Student: Which surface of the Clostridia toxin YoeB does this nanobody cover?

Target: MKLEYENPSVEKHFNDFNLMNRKIGKDLTRTTKKRHDQLKAAVNFSIYLSTGLGKPHPLYGNLKGCYWISITGNVRLVVEPDAENLDPASLKKCDSVIIKGVMDYHGQKHEWLIP

Starting nanobody: QVQLVESGGGLVQAGGSLRLSCAASGNLSGEDVVGWYRQTPGSQRELVATILRKGGKYAGNTNYVDSVKGRFTISGDNAKNTVYLQMSSLKPEDTAVYYCNLEDYDSDGFGFSDYWGQGTQVTVSS

The predicted pose of the binder on its target:
Amino acid sequence: MKLEYENPSVEKHFNDFNLMNRKIGKDLTRTTKKRHDQLKAAVNFSIYLSTGLGKPHPLYGNLKGCYWISITGNVRLVVEPDAENLDPASLKKCDSVIIKGVMDYHGQKHEWLIP
Amino acid sequence: QVQLVESGGGLVQAGGSLRLSCAASGNLSGEDVVGWYRQTPGSQRELVATILRKGGKYAGNTNYVDSVKGRFTISGDNAKNTVYLQMSSLKPEDTAVYYCNLEDYDSDGFGFSDYWGQGTQVTVSS
Repeated sequence: MKLEYENPSVEKHFNDFNLMNRKIGKDLTRTTKKRHDQLKAAVNFSIYLSTGLGKPHPLYGNLKGCYWISITGNVRLVVEPDAENLDPASLKKCDSVIIKGVMDYHGQKHEWLIP
Repeated sequence: QVQLVESGGGLVQAGGSLRLSCAASGNLSGEDVVGWYRQTPGSQRELVATILRKGGKYAGNTNYVDSVKGRFTISGDNAKNTVYLQMSSLKPEDTAVYYCNLEDYDSDGFGFSDYWGQGTQVTVSS
């Protein structure tokens, strides 16, 4: 799929994994890069979901329309399929995804690690 | 503890075929994804293909990068805990070290265990 980025800060880190290493560390960067490559390889978002990679999970509330994808048990890649809605037919046509960032949630707190 | 052993790499002429194997030992949850990745010197490790196991079985949920579609086939043998990459119509551009990766998902929650093999060299001569 085509990968787009929520803002220039997100784009900068996803275009320079040495910079990402310095911000979030080698272990998180390795898996984040793996998720990034997996999203690129999938022809549409429905195919990505069918892989089961990172246990994709739809989000609700303030992040409605987004999915989180596991990097660790507590760290998530947050993505938004560029689709009208999340119905199966729309996701089969979805060939673009917006990377929102990398989020750490710990207890009841959510923190953006990237941007 | 899970251990992965890749095998089946080697030297082959362009247009030839190879079958890579990734054998897993140890206890798995019954929900995992096995991926083949490849790396050339000076490059980052790149995805090639994936297969999902759900309910303890590989059921044909497969994904391929465009450069290998129609040439490579990923499959699993549940009895042997082994995933295969059948590579056909090989090109010099397919020359790389091929790595097997297994993500074994927790039954509860969103965590997983991440395992890598040591790699097997594939060399395609023109």

Tutor: Its framework lies against the target helix bearing Lys33, Lys34 and Gln38, while CDR3 reaches over target Arg35, the Gly52 to Lys55 loop and Ser70. Every structure and binding effect here is computed, not measured. Numbering is sequential along each chain, and residues are the binder's unless marked as the target's.

Student: Glu31 grazes target Lys55, and Phe112 rests on target Ser70 and Ile71. How do Glu31 to Asp and Phe112 to Tyr affect affinity?

Tutor: Predicted affinity falls sharply. Asp31 gains a salt bridge to target Lys55 and Tyr112 hydrogen-bonds to target Ile71's backbone, but Gly109 and Phe110 lose backbone hydrogen bonds. Accommodating the hydroxyl may displace CDR3.

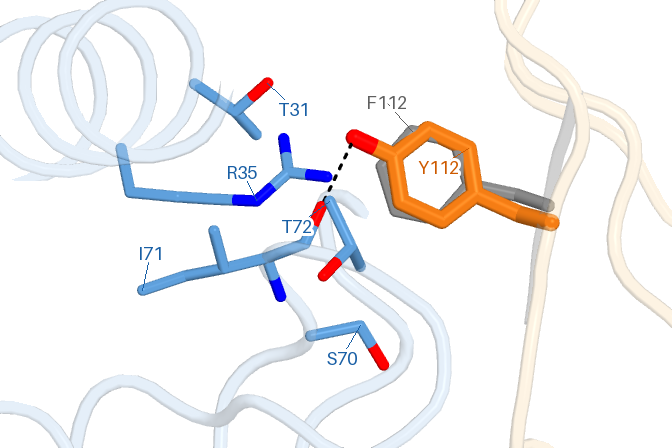
Phe112 to Tyr (old side chain gray, new orange) near target Ser70 and Ile71 (blue). Here and below, any dashes link polar atoms that lie close in one sampled model; the description keeps to bonds found in a majority of the models.

Student: In CDR3, Tyr105 lies against target Gly54 and Lys55, hydrogen-bonding to the former's backbone; Gly111 brushes target Gly73. Would Tyr105 to Thr with Gly111 to Asp make the binder better?

Tutor: Probably, yes; predicted binding improves, making this the working design. Thr105 meets target Gly52, Asp111 grazes target Lys55, and Leu47 and Glu103 gain contacts as others are lost. A smaller residue at 105 may let the binder settle differently.

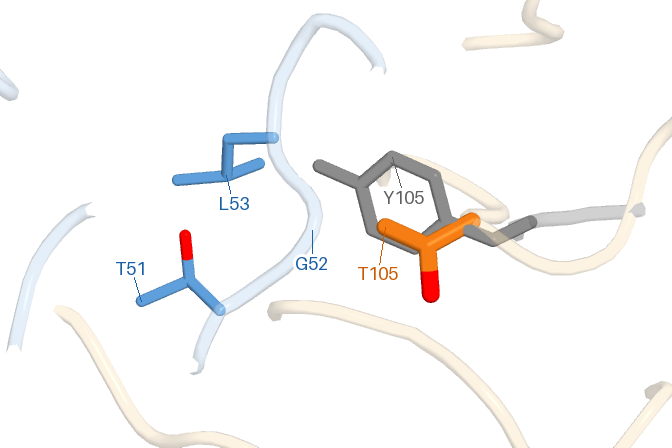
Tyr105 to Thr near target Gly52, with the old binder overlaid on the new pose.

Student: Thr105 touches target Gly52, and Phe112 target Ser70 and Ile71. Does Thr105 to Ser with Phe112 to Ile retain, exceed or fall short of the working design's binding?

Tutor: It is predicted to fall short. Ser105 makes a backbone hydrogen bond with target Lys55, and Ile112 keeps only target Ser70. Reduced packing at either position could be responsible.

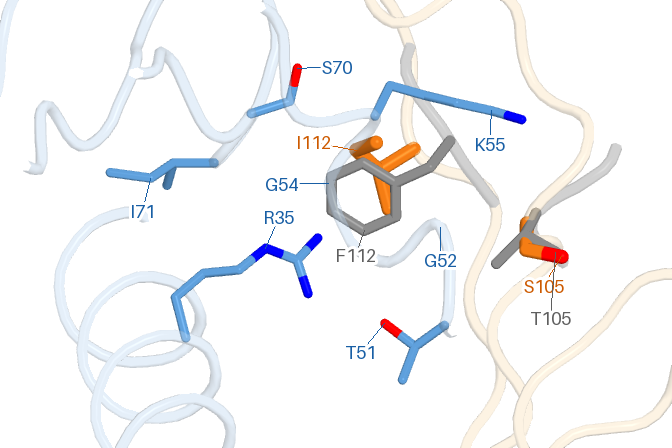
Thr105 to Ser and Phe112 to Ile near target Gly52, Lys55 and Ser70.

Student: CDR1's Val33 sits on target Leu53, and Phe112 on target Ser70 and Ile71. Val33 to Ser with Phe112 to Val: keep or toss?

Tutor: Toss; modelled binding worsens. Val112 shifts to target Lys55. Ser33 still meets target Leu53, but a polar group probably suits that greasy neighbour less.

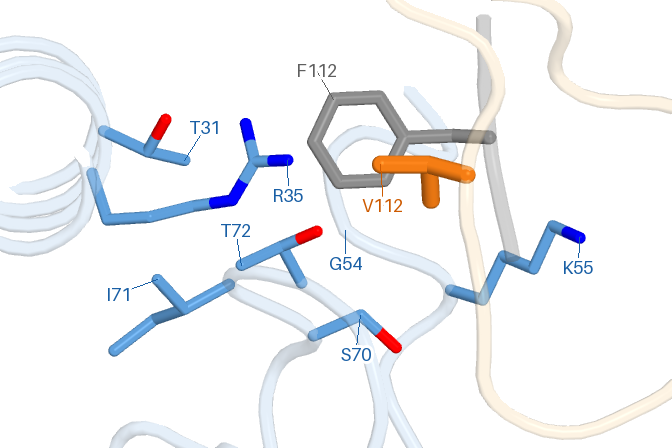
Phe112 to Val near target Lys55, Ser70 and Ile71.

Student: Glu31 and Asp106 now lack steady target contacts. Is Glu31 to Pro with Asp106 to Gly better, worse or the same?

Tutor: Better, by prediction, and it becomes the working design. Neither new residue holds the target, so contacts don't explain the gain.

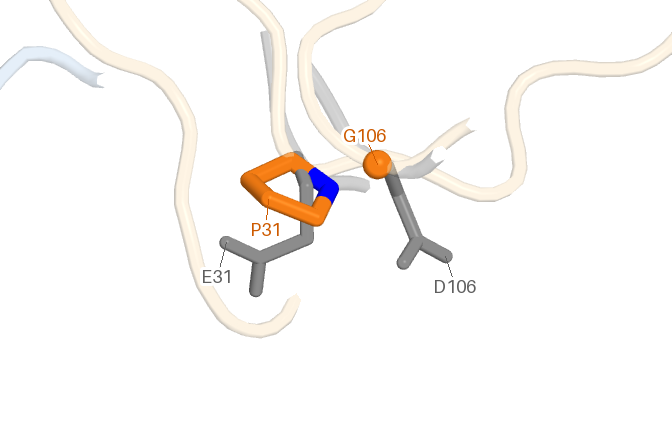
Glu31 to Pro and Asp106 to Gly, with no target residue close enough to draw.

Student: Phe110 now skims target Lys55, His57, Ser70 and Arg76, while Phe112 leans on target Ser70. Is it correct that Phe110 to Ala with Phe112 to Met outperforms the working design?

Tutor: No; predicted performance is on par, so neither is adopted. Ala110 grazes target Lys55 and Met112 has no steady partner. Apparently neither ring is indispensable here.

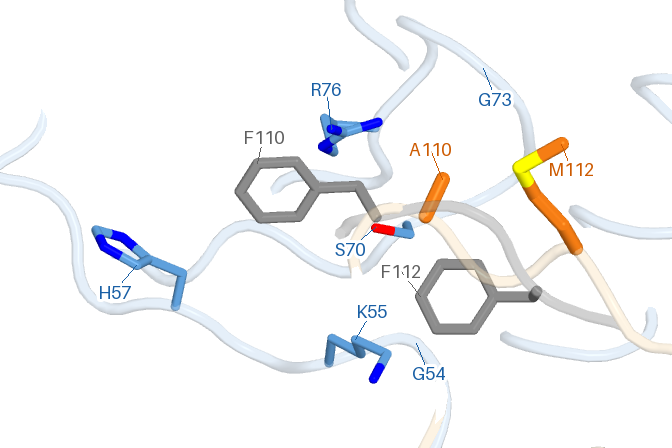
Phe110 to Ala and Phe112 to Met near target Lys55, His57 and Ser70.

Student: Phe110 has those light contacts, and Asp111 brushes target Lys55. Evaluate Phe110 to Trp with Asp111 to Ile.

Tutor: Computed affinity decreases. Trp110 rests on target Gly73, and Ile111 makes no lasting contact. Losing an acid near lysine, or adding bulk, may hurt.

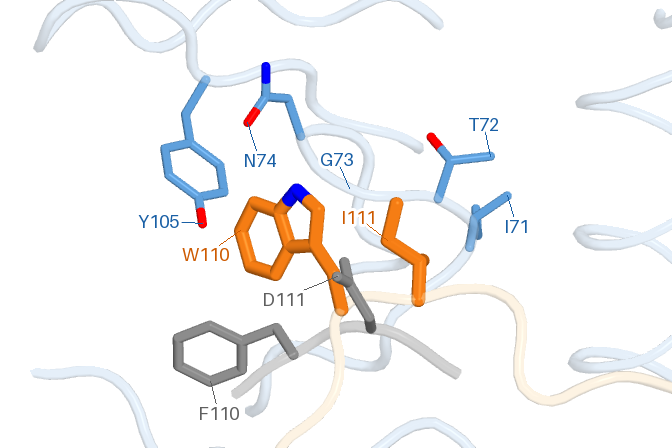
Phe110 to Trp and Asp111 to Ile near target Gly73, with the old binder overlaid on the new pose.

Student: Thr105 nestles against target Gly52 and Leu53; Phe110 skims the patch around target His57. Would Thr105 to Tyr with Phe110 to Gly help?

Tutor: Probably not; the prediction is far worse. Tyr105 regains target Gly54 and Lys55, and Gly110 grazes target Lys55 and Arg76, but Leu47, Asn63 and Glu103 lose contacts. Tyrosine's bulk may shift the whole binder.

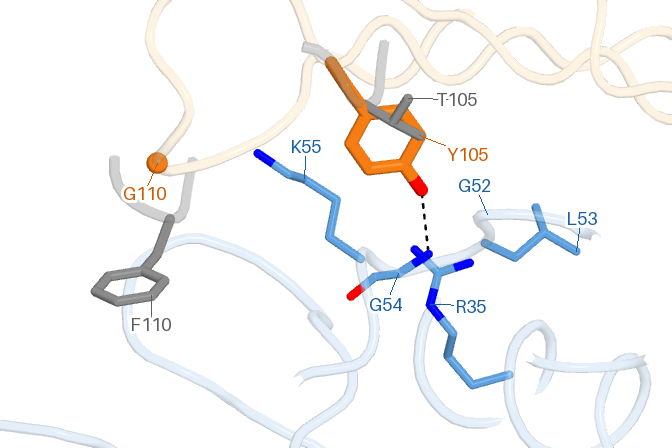
Thr105 to Tyr and Phe110 to Gly near target Gly54 and Lys55, with the old binder overlaid on the new pose.

Student: Thr105 touches target Gly52 and Leu53, and Ser107 has a backbone hydrogen bond with target Lys55. Does Thr105 to Tyr with Ser107 to Asp retain, exceed or fall short of current binding?

Tutor: It falls far short in the predictions. Tyr105 again meets target Gly54 and Lys55, Asp107 has no steady partner, and Glu103 leaves target Leu53. The repetition casts suspicion on tyrosine.

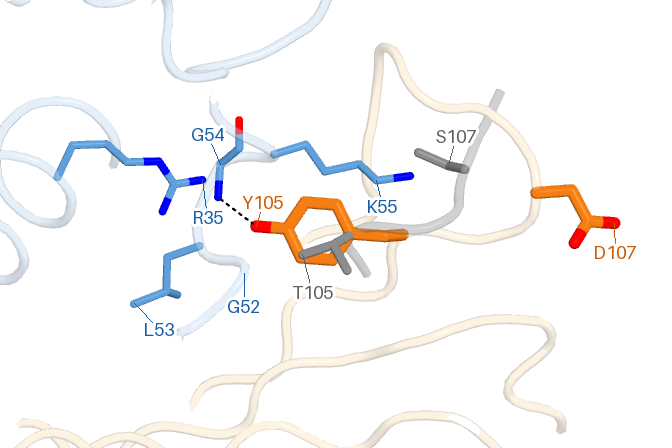
Thr105 to Tyr and Ser107 to Asp near target Gly54 and Lys55, with the old binder overlaid on the new pose.

Student: CDR2's Leu52 lies on target Thr51; Phe110 skims the target His57 patch. Leu52 to Gly with Phe110 to Leu: keep or toss?

Tutor: Either; predicted binding is about the same, and the working design stays. Gly52 loses contact and Leu110 only brushes target Lys55, suggesting neither original side chain contributes much.

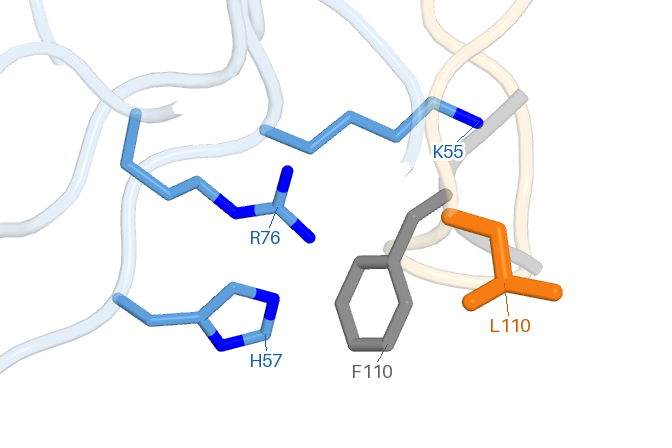
Phe110 to Leu near target Lys55, His57 and Arg76.

Student: CDR3's Glu103 forms salt bridges with target Lys34 and Arg35 and touches target Leu53; Phe112 meets target Ser70. Is Glu103 to Ser with Phe112 to Val better, worse or the same?

Tutor: Much worse, by prediction, with no reliable binding arrangement. Serine cannot replace the paired salt bridges, a likely cause, though valine may contribute.

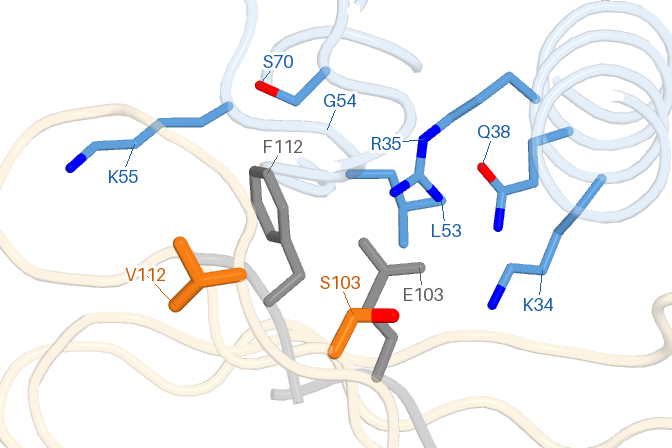
Glu103 to Ser and Phe112 to Val near target Lys34, Arg35 and Ser70.

Student: Glu103 holds that basic pair, and Thr105 target Gly52 and Leu53. Is it correct that Glu103 to Gln with Thr105 to Tyr outperforms the working design?

Tutor: No; it is predicted to underperform badly and cannot be placed confidently. Glutamine keeps the size without the charge, but the accompanying tyrosine prevents blaming charge alone.

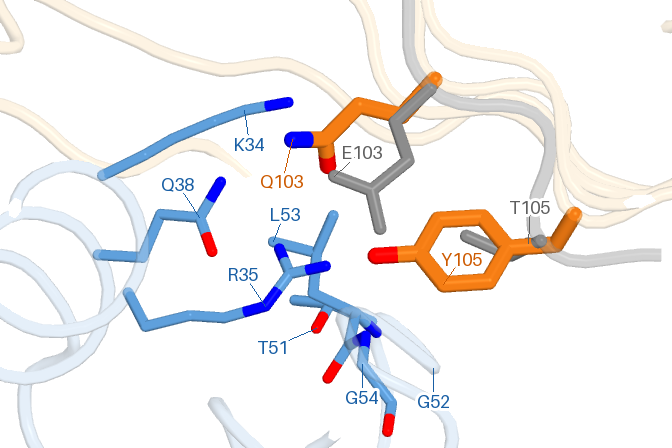
Glu103 to Gln and Thr105 to Tyr, overlaid on the earlier pose near target Lys34, Arg35 and Gly52.

Student: Glu103 pairs with target Lys34 and Arg35, and Ser107 bonds with target Lys55. Evaluate the affinity effect of Ser107 to Asp with Asp111 to Gly, given that Asp111 brushes the same Lys55.

Tutor: Predicted affinity decreases. Neither new residue contacts the target steadily, although Thr105 and Gly106 gain hydrogen bonds. The contacts leave this unexplained, but Asp111 may matter.

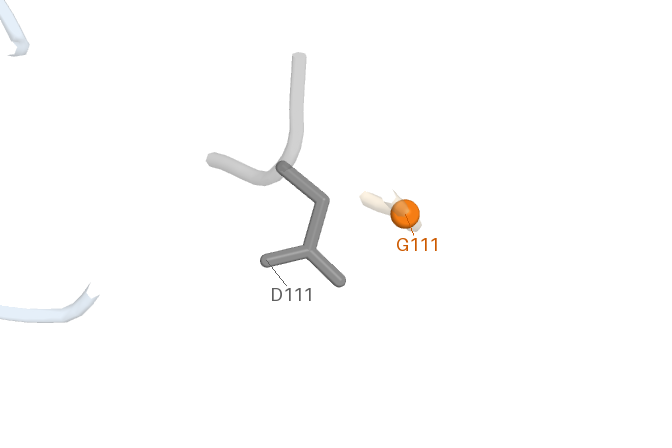
Asp111 to Gly, with no target residue close enough to draw.

Student: With Glu103 bridging target Lys34 and Arg35, and Ser107 bonded to target Lys55, would Glu103 to Leu plus Ser107 to Ile help?

Tutor: Probably not; it looks far worse, with no dependable modelled placement. Leucine would presumably leave two positive charges less well compensated.

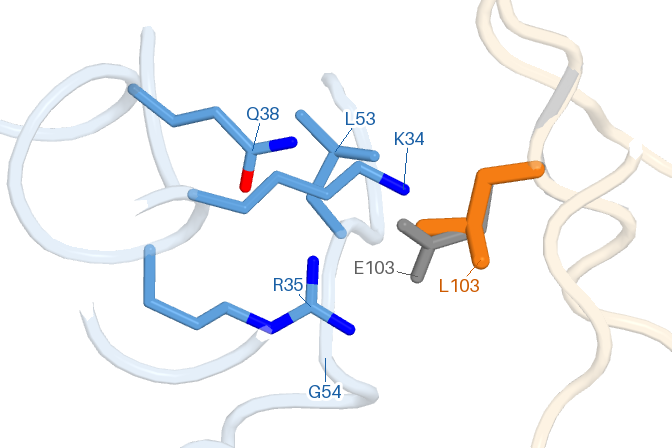
Glu103 to Leu, overlaid on the earlier pose near target Lys34 and Arg35.

Student: Phe110 skims the target His57 patch; CDR3's Asp114 forms a salt bridge with target Lys34. Does Phe110 to Tyr with Asp114 to His retain, exceed or fall short of current binding?

Tutor: It is expected to fall far short, and its position is uncertain. Since position 110 tolerates some changes, the lost salt bridge is the likelier cause.

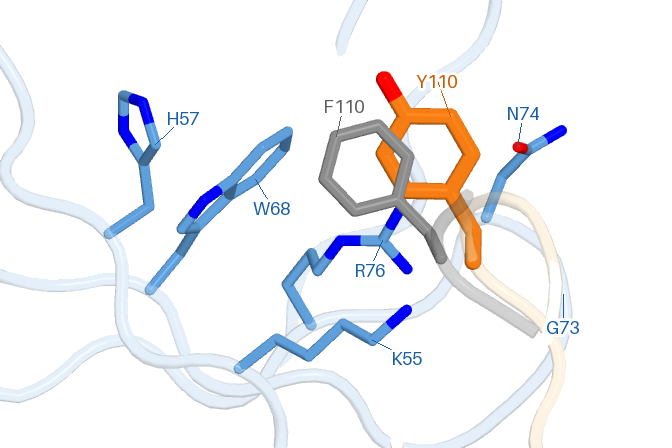
Phe110 to Tyr near target His57, Trp68 and Arg76.

Student: Glu103 engages target Lys34 and Arg35, and Thr105 target Gly52 and Leu53. Glu103 to Pro with Thr105 to Tyr: keep or toss?

Tutor: Toss; computed binding worsens greatly, and no trustworthy complex emerges. Proline removes the charge and may distort CDR3, adding to tyrosine's suspected cost.

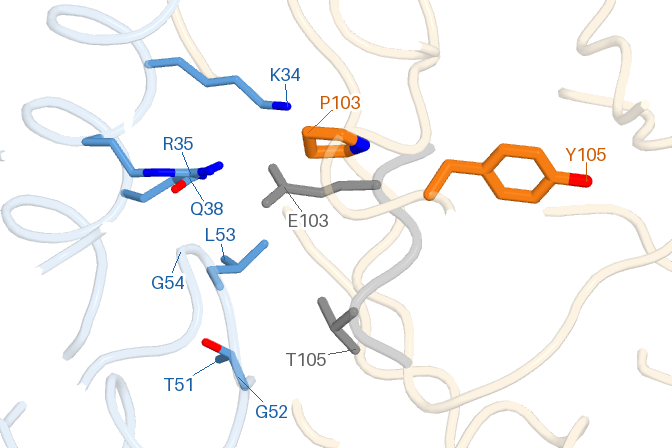
Glu103 to Pro and Thr105 to Tyr, overlaid on the earlier pose near target Lys34, Arg35 and Leu53.

Student: CDR1's Asp32 has no steady contact, and Ser107 has its backbone bond with target Lys55. Is Asp32 to Tyr with Ser107 to Asp better, worse or the same?

Tutor: Better, by prediction, so both are kept. Neither touches the target steadily, but Asp104 and Asp108 gain salt bridges to target Lys55, and Thr105 reaches target Thr51. CDR3 may rearrange around that lysine. Asp107 also appears in losing variants, and neither substitution can take sole credit.

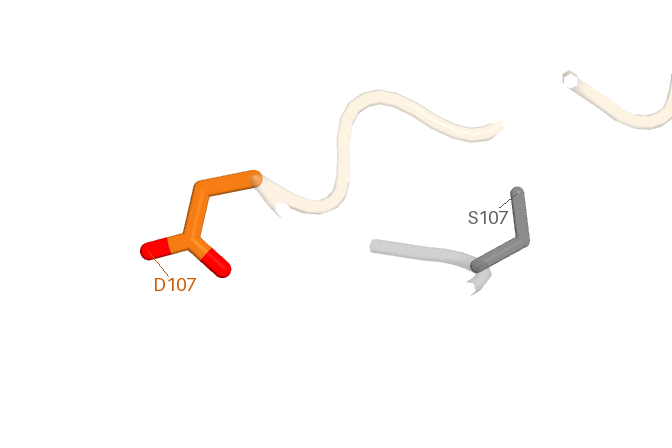
Ser107 to Asp, with the old binder overlaid on the new pose and no target residue close enough to draw.

Student: Which design is best overall?

Tutor: This last one, predicted to be far better than the start. It carries Glu31 to Pro, Asp32 to Tyr, Tyr105 to Thr, Asp106 to Gly, Ser107 to Asp and Gly111 to Asp.

Final nanobody: QVQLVESGGGLVQAGGSLRLSCAASGNLSGPYVVGWYRQTPGSQRELVATILRKGGKYAGNTNYVDSVKGRFTISGDNAKNTVYLQMSSLKPEDTAVYYCNLEDTGDDGFDFSDYWGQGTQVTVSS

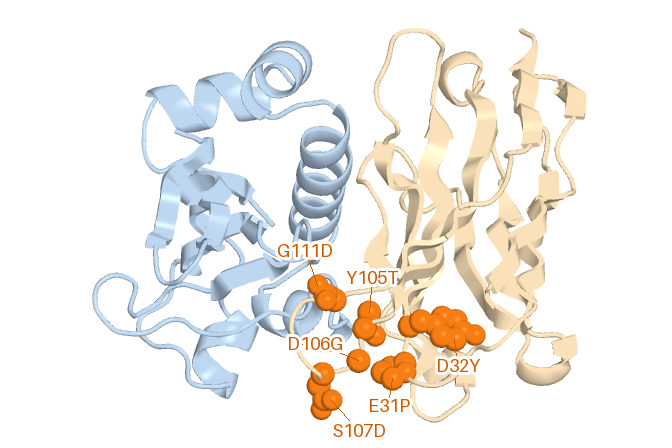
The final complex, target pale blue and binder pale orange, with side chains that differ from the start as orange spheres.

Student: What does this target want from a binder?

Tutor: The predictions favor an acidic CDR3: Glu103 against target Lys34 and Arg35, Asp114 against target Lys34, and Asp104, Asp108 and Asp111 around target Lys55. They favor compact threonine at 105 and hydrophobic Val33 beside target Leu53, with the unvaried Tyr37, Leu47 and Trp116 covering the helix. Phe110 and Phe112 pack near target Ser70, though alanine and methionine together are tolerated there.

They disfavor losing the acids at 103, 111 or 114, tyrosine at 105, and tyrosine, isoleucine or valine at 112. Because the substitutions come in pairs, each single-position preference remains an inference.